# Mutating a nanobody against a Sulfuricella protein

The target is the surface-adhesin protein E-like domain-containing protein from Sulfuricella sp.

Target sequence, possibly a single domain: MRVLAIFFLVGIATFSNAAEWVEVSRISDNTREVDKGSIKGDKPVIAFTSRHVVADSGELKVGRNNVKYMVMEQRVDCAKRTIVVLSSEAQREDGTSISKQRLVGQDDNSVVTGSVDDDILKFVCG

Starting nanobody, numbered sequentially along the chain: QVQLVESGGGLVQAGGSLRLSCAASGSNSIIFRYGWYRQAPGKQRELVAAILLFSGTNYADSVKGRFTLSRDNAKNTVYLQMNSLKPEDTAVYYCNVFSDENYWGQGTQVTVSS

A model of the two together, with the target as the first chain:
């Protein structure tokens, strides 16, 4: 009986490290994705990883580097309908890092109905 | 680092309009938010409107339908068009840019007389 519990814990706990990108919104040709496996916390406060995917090369730069992905650690409050970016990582098309930043001291933003943030909130709070 | 230059404040009668401008310069970092905050005497600074680079534009409920936030990417400038102004809109308005940290303008006074 205890052998089955050990197999279950090892198998499930270790597989959540791979990203599972799900498209949750669009702005023009750019997309916003959430890593489904990153969604953690107890409602009403949910933490997750999202990314902005840049459609047109050269639209977003850090210095001379073209950004393909802006990966963000975020938090929502499902009850208050607020969202915040906690950290960001700009990545090239091949996924290599351009820069990483911790975003400290920012205020939570109210989520507007019908916005990209509302689509994210609906997905992660769901 | 980022330098912010604000303009457009002043004295206006209730029901009038003002347009605030904030020009940003000096940044090589991604700017995640361009925003306007305001602070009335004895109150906490509050969000008025923000453009979130990847999420669109947010407005405080108290200004929705009366204020419009826009961005001119060519000039690195954000504008706050304030219509149907009320005495309760009287405050110092601060431009905010968020990149690696928050950067704040010097503030511009908006006074709405009855």

All structures and outcomes here are computed rather than measured, so real binding may differ.

## F54L+G56R+F98L+N102F

If we make F54L+G56R+F98L+N102F, does binding suffer? Yes, the prediction is far worse. In the starting nanobody, F54 in CDR2 rests against target H52, L60, M70 and M72, and F98 in CDR3 against target L103 and Q106. The variant has no reliable pose. Losing those rings may matter, but four simultaneous mutations leave the cause open.

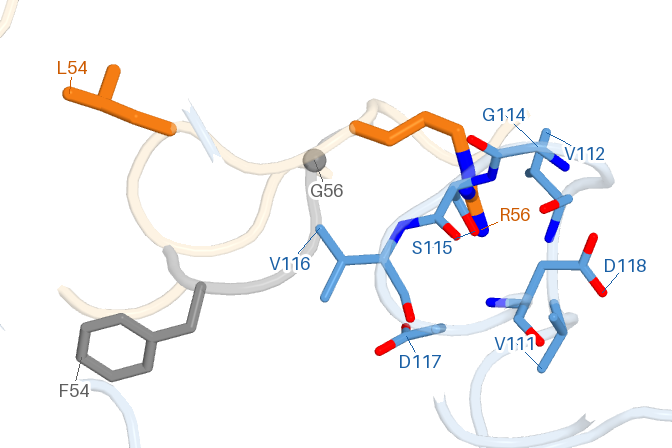
F54L+G56R laid onto the earlier pose near target S115, V116 and D117, with old side chains gray, new ones orange and target residues blue. Here and below, any dashes link polar atoms that lie close in one sampled model; the discussion ignores those that don't recur across predictions.

## N28G

Suppose we swap in N28G: is that an upgrade? No, predicted binding is much the same, so the starting design remains the current lead. This CDR1 position only grazes target V62, with or without a side chain.

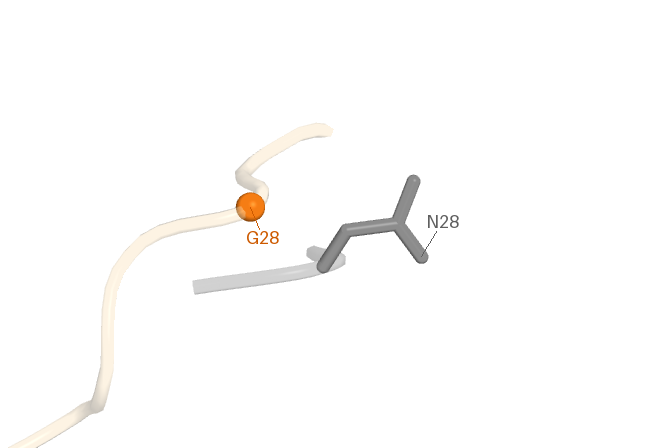
N28G, with no target residue close enough to draw.

## S29F+I30V+F98L+D100E

Would S29F+I30V+F98L+D100E beat the current lead? Most likely, yes: predicted binding improves, and all four mutations carry forward.

The pose shifts. In CDR3, L98 trades the old ring's packing for a main-chain hydrogen bond with target V104, and the longer E100 hydrogen-bonds to target Q101, which D100 hardly reached. In CDR1, V30 keeps target L60 but releases V62 and M70, while F29 finds no stable partner. The new hydrogen bonds may explain the gain, though no mutation is isolated.

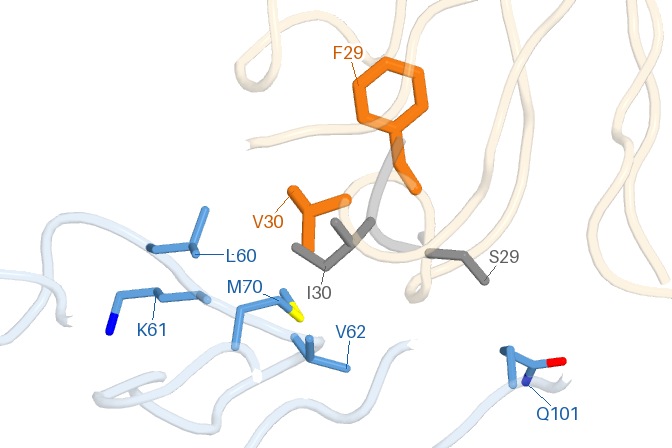
I30V and S29F near target L60, V62, M70 and Q101.

## S27T+I31N+L98K+S99I

Does binding suffer with S27T+I31N+L98K+S99I? Yes, it is predicted to fall sharply. The current lead's I31 lies against target M70, S99 and Q101, while binder positions 27 and 99 make only glancing contact. The variant cannot be placed with confidence. Polar replacements for the greasy I31 and L98 are plausible causes.

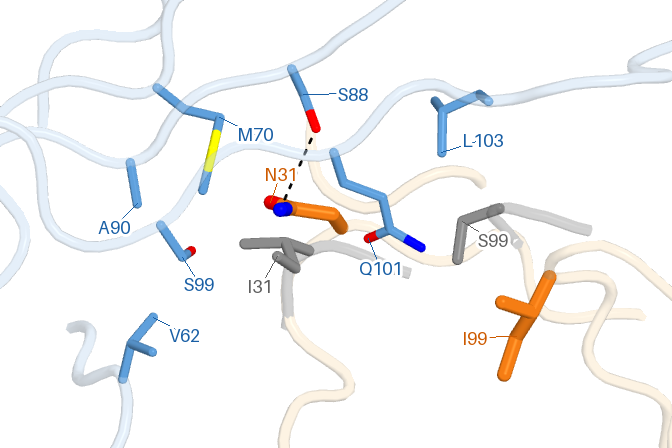
I31N and S99I near target M70, S99, Q101 and L103.

## L98Y

Is L98Y an upgrade? No, the model calls it a wash, and L98 stays. Tyrosine loses the main-chain bond to target V104, but the pose shifts so that binder F29 and V30 engage target Q101. Gains and losses may cancel.

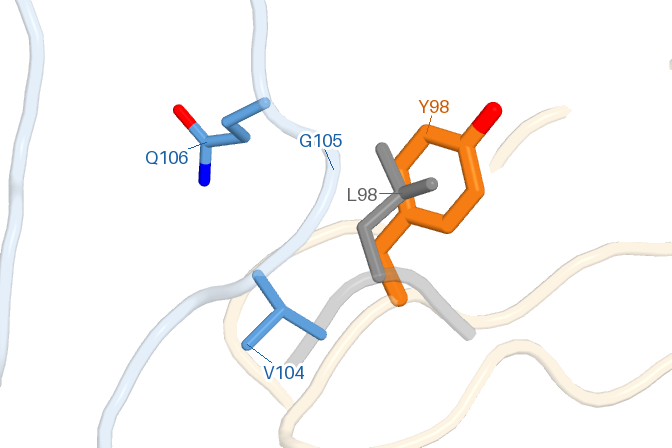
L98Y beside target V104, G105 and Q106.

## N28T+G56N+N58K

If built, would N28T+G56N+N58K outbind the current lead? Probably not; it is predicted to fall far short. Of the three original residues, only N58 makes firm contact, packing and hydrogen-bonding with target N109. Without a trustworthy pose for the variant, the contacts cannot tell us which mutation hurts.

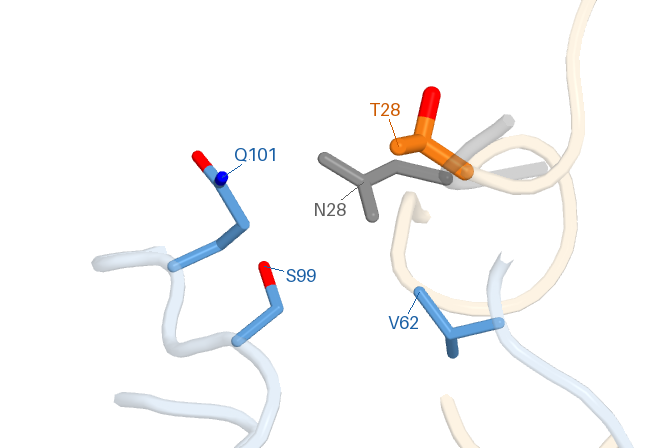
N28T laid onto the earlier pose near target V62, S99 and Q101.

## G56N

If we make G56N alone, does binding suffer? No, it is predicted to improve, and the mutation is kept. Glycine has no side chain to offer target D117, whereas asparagine's amide hydrogen-bonds to this helix residue. Binder R33 also gains a bond to the backbone of target V104. A losing combination can thus hide a useful mutation.

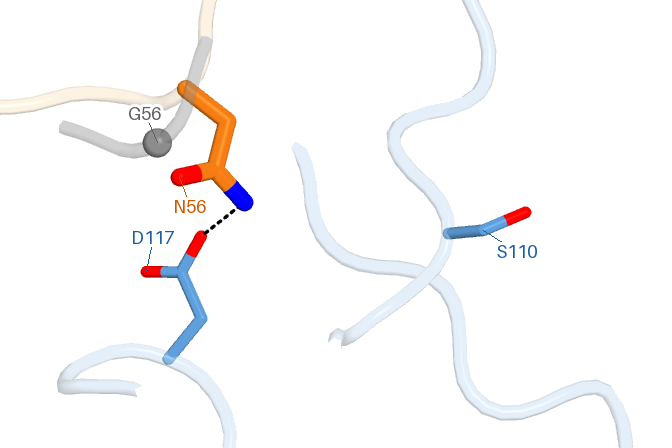
G56N beside target S110 and D117.

## L98N

Suppose we swap in L98N: is that a step up? No, it is a predicted downgrade. Leucine contacts target G105 and bonds through its backbone to target V104. Asparagine instead leans on target Q106, the backbone bond passes to binder S99, and binder R33 loses target V85 and L103 as the pose shifts. Since tyrosine is tolerated, this position may prefer a larger, less polar side chain.

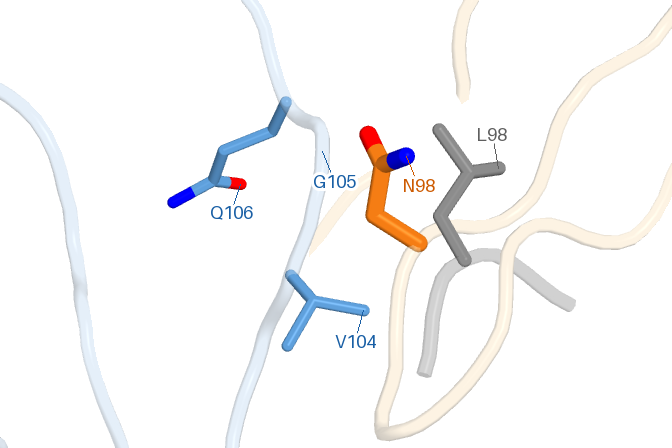
L98N beside target V104, G105 and Q106.

## F32I

Would F32I beat the current lead? Most likely, yes; modelled binding improves, and I32 carries forward. In CDR1, phenylalanine rests on target Q101, whereas isoleucine, in a shifted pose, settles against target V85, S88 and L103. Binder F29 and V30 take over at target Q101. A compact, branched hydrophobe seems to fit these strands better than a ring.

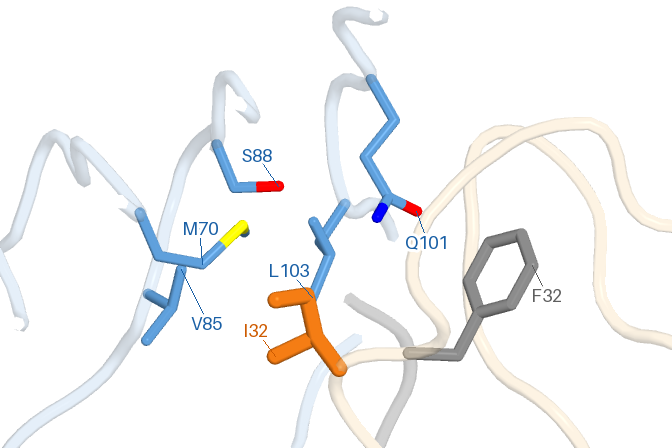
F32I, with the old binder laid onto the new pose, near target V85, S88, Q101 and L103.

## F29L+L52Y+F54L+S99L

Would F29L+L52Y+F54L+S99L cost us binding? Yes, the expected loss is large. All four original residues touch the target: F29 at Q101, L52 at N109, F54 at H52 and L60, and S99 through hydrogen bonds to Q101 and V104. No dependable pose emerges, perhaps because two rings and a hydroxyl are lost from those contacts together.

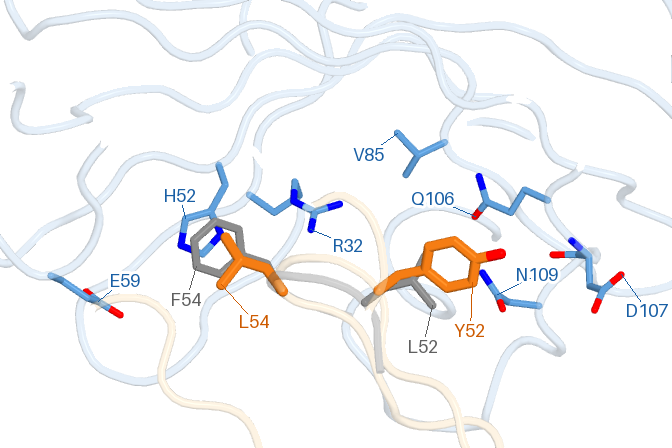
F54L and L52Y laid onto the earlier pose near target R32, H52 and N109.

## N28D+T57P+N58K

Is N28D+T57P+N58K an upgrade? Yes, a predicted one, and all three mutations are kept. N58 contacts target N109 and S110; the longer K58 hydrogen-bonds to the backbones of target D108 and S110. Binder R33 gains a salt bridge to target D108, and framework Y37 bonds to target D107.

D28 remains peripheral and P57 makes no lasting contact, so lysine beside an acidic loop is the tempting explanation. Yet proline could reshape CDR2, and N58K also appears in an earlier losing variant, so credit remains uncertain.

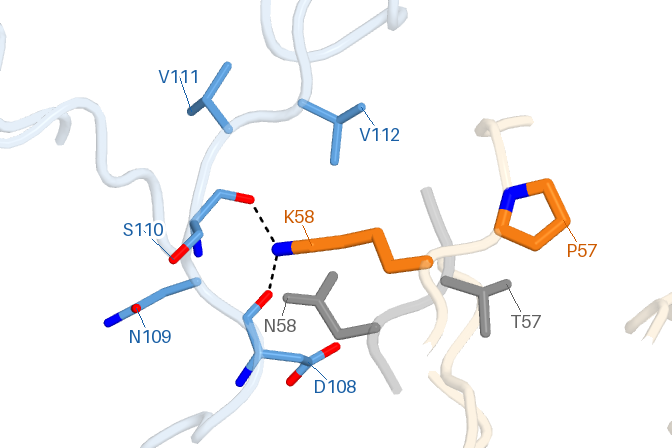
N58K and T57P near target D108, N109 and S110.

## E100I

Assuming we build E100I, does it beat the current lead? Probably not; its computed binding is far worse. E100 lies against target R102 and pairs with its backbone, while the variant has no reliable pose. Isoleucine removes a negative charge beside that arginine, and its branching may disturb the pairing.

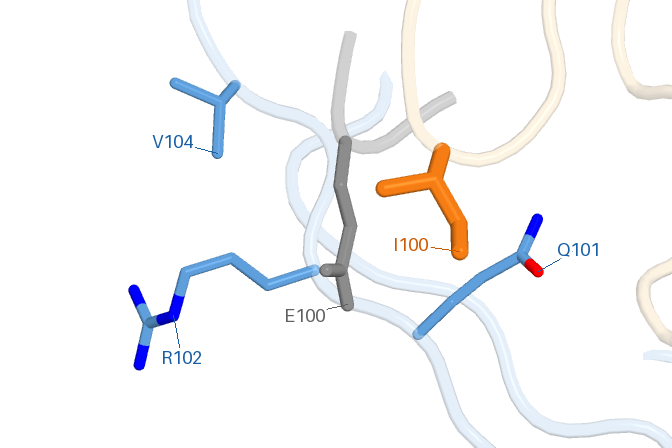
E100I near target Q101, R102 and V104.

## F29G+L52G+E101Y

If we make F29G+L52G+E101Y, does binding suffer? Yes, severely, according to the prediction. Y101 gains packing against target V104, but G29 gives up the ring's hold on target Q101, and position 52 loses its faint contacts. Elsewhere, binder I32 leaves target S88 and L103. Two new glycines may make the loops too flexible.

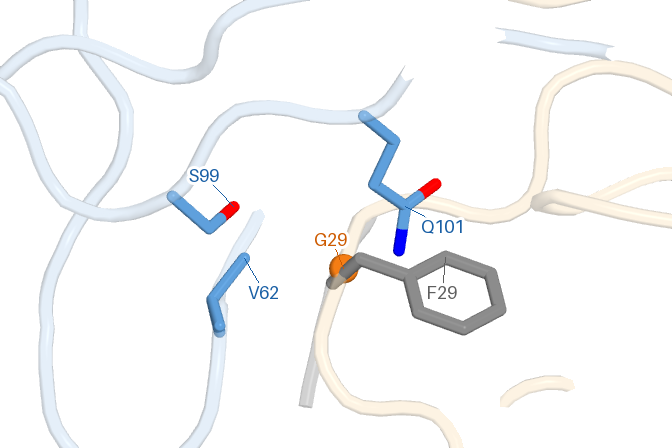
F29G near target V62, S99 and Q101.

## L53N+F54L+E100D+E101F

Suppose we introduce L53N+F54L+E100D+E101F: is that an upgrade? No, it is a steep predicted downgrade. L53 and F54 together cover target H52, L60 and M70, and the variant cannot be confidently placed. Making one polar and the other smaller probably weakens that packing, although shortening E100 beside target R102 could also contribute.

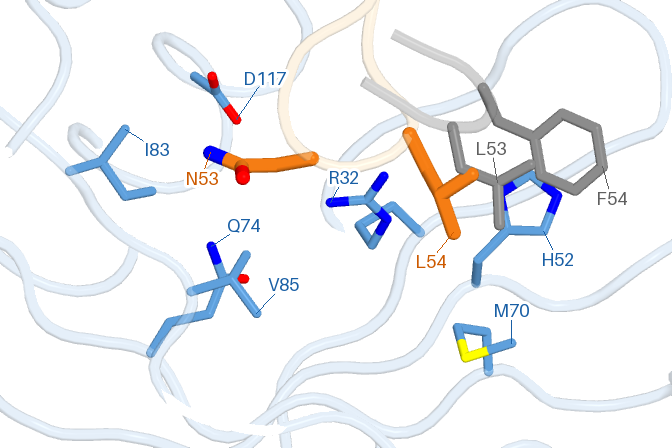
F54L and L53N near target R32, H52 and M70.

## L52R+N102K

Would L52R+N102K outdo the current lead? Most likely, yes; predicted binding improves, and both mutations stay. L52 only skims the target, whereas R52 forms a salt bridge with target D108 and hydrogen-bonds to target N109 and the backbones of I83 and D108. K102 packs against target V104, which N102 merely brushed. Arginine's reach and charge appear to suit the acidic loop, though neither mutation is tested alone.

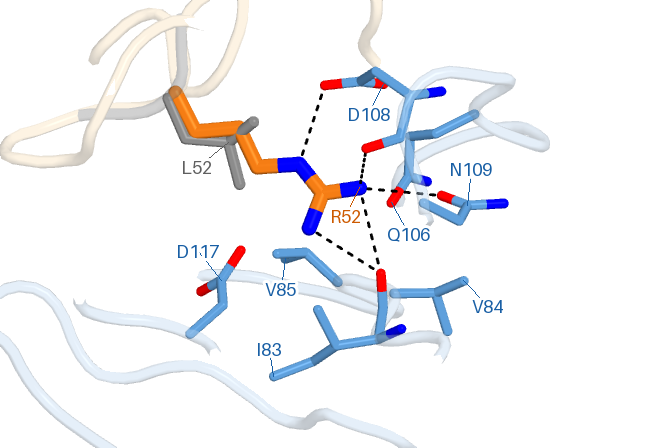
L52R near target I83, D108 and N109.

## I32P

Does binding suffer with I32P? Yes, the predicted drop is large, so I32 stays. Proline keeps target L103 but loses S88, and the neighbouring binder R33 loses its salt bridges to target D107 and D108. Proline's constrained backbone may pull that arginine out of position.

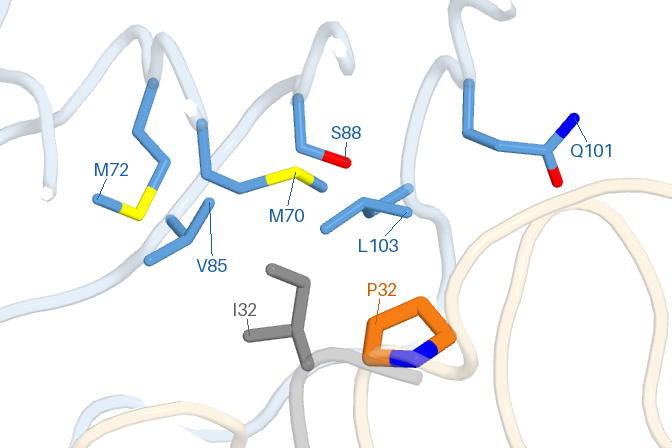
I32P near target V85, S88 and L103.

## What the target wants

The best design carries N28D+S29F+I30V+F32I+L52R+G56N+T57P+N58K+F98L+D100E+N102K and is predicted to bind far better than the start, with a confidently modelled interface.

Final sequence: QVQLVESGGGLVQAGGSLRLSCAASGSDFVIIRYGWYRQAPGKQRELVAAIRLFSNPKYADSVKGRFTLSRDNAKNTVYLQMNSLKPEDTAVYYCNVLSEEKYWGQGTQVTVSS

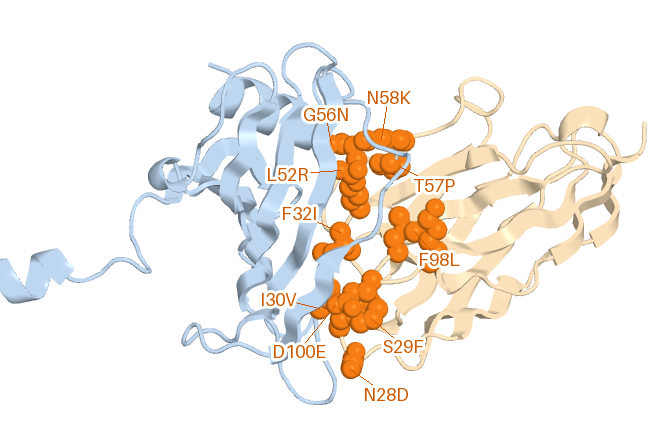
The final complex, with the target pale blue, the binder pale orange and side chains that differ from the start as orange spheres.

The predictions favor hydrophobic binder residues on two patches: V30, L53 and F54 around target H52, L60 and M70, and a branched I32 against target S88 and L103. They favor positive charge at R33, R52 and K58, facing target D107, D108 and D117, with a hydrogen-bonding N56 nearby. In CDR3, they favor a sizeable, mostly nonpolar residue at 98, followed by S99 and E100, whose backbones pair with target V104 and R102.

In the binder, they argue against proline at 32, asparagine at 98 and isoleucine at 100. F54L, a polar residue at 53, and glycines at 29 and 52 also look risky, though that evidence comes only from combined mutations.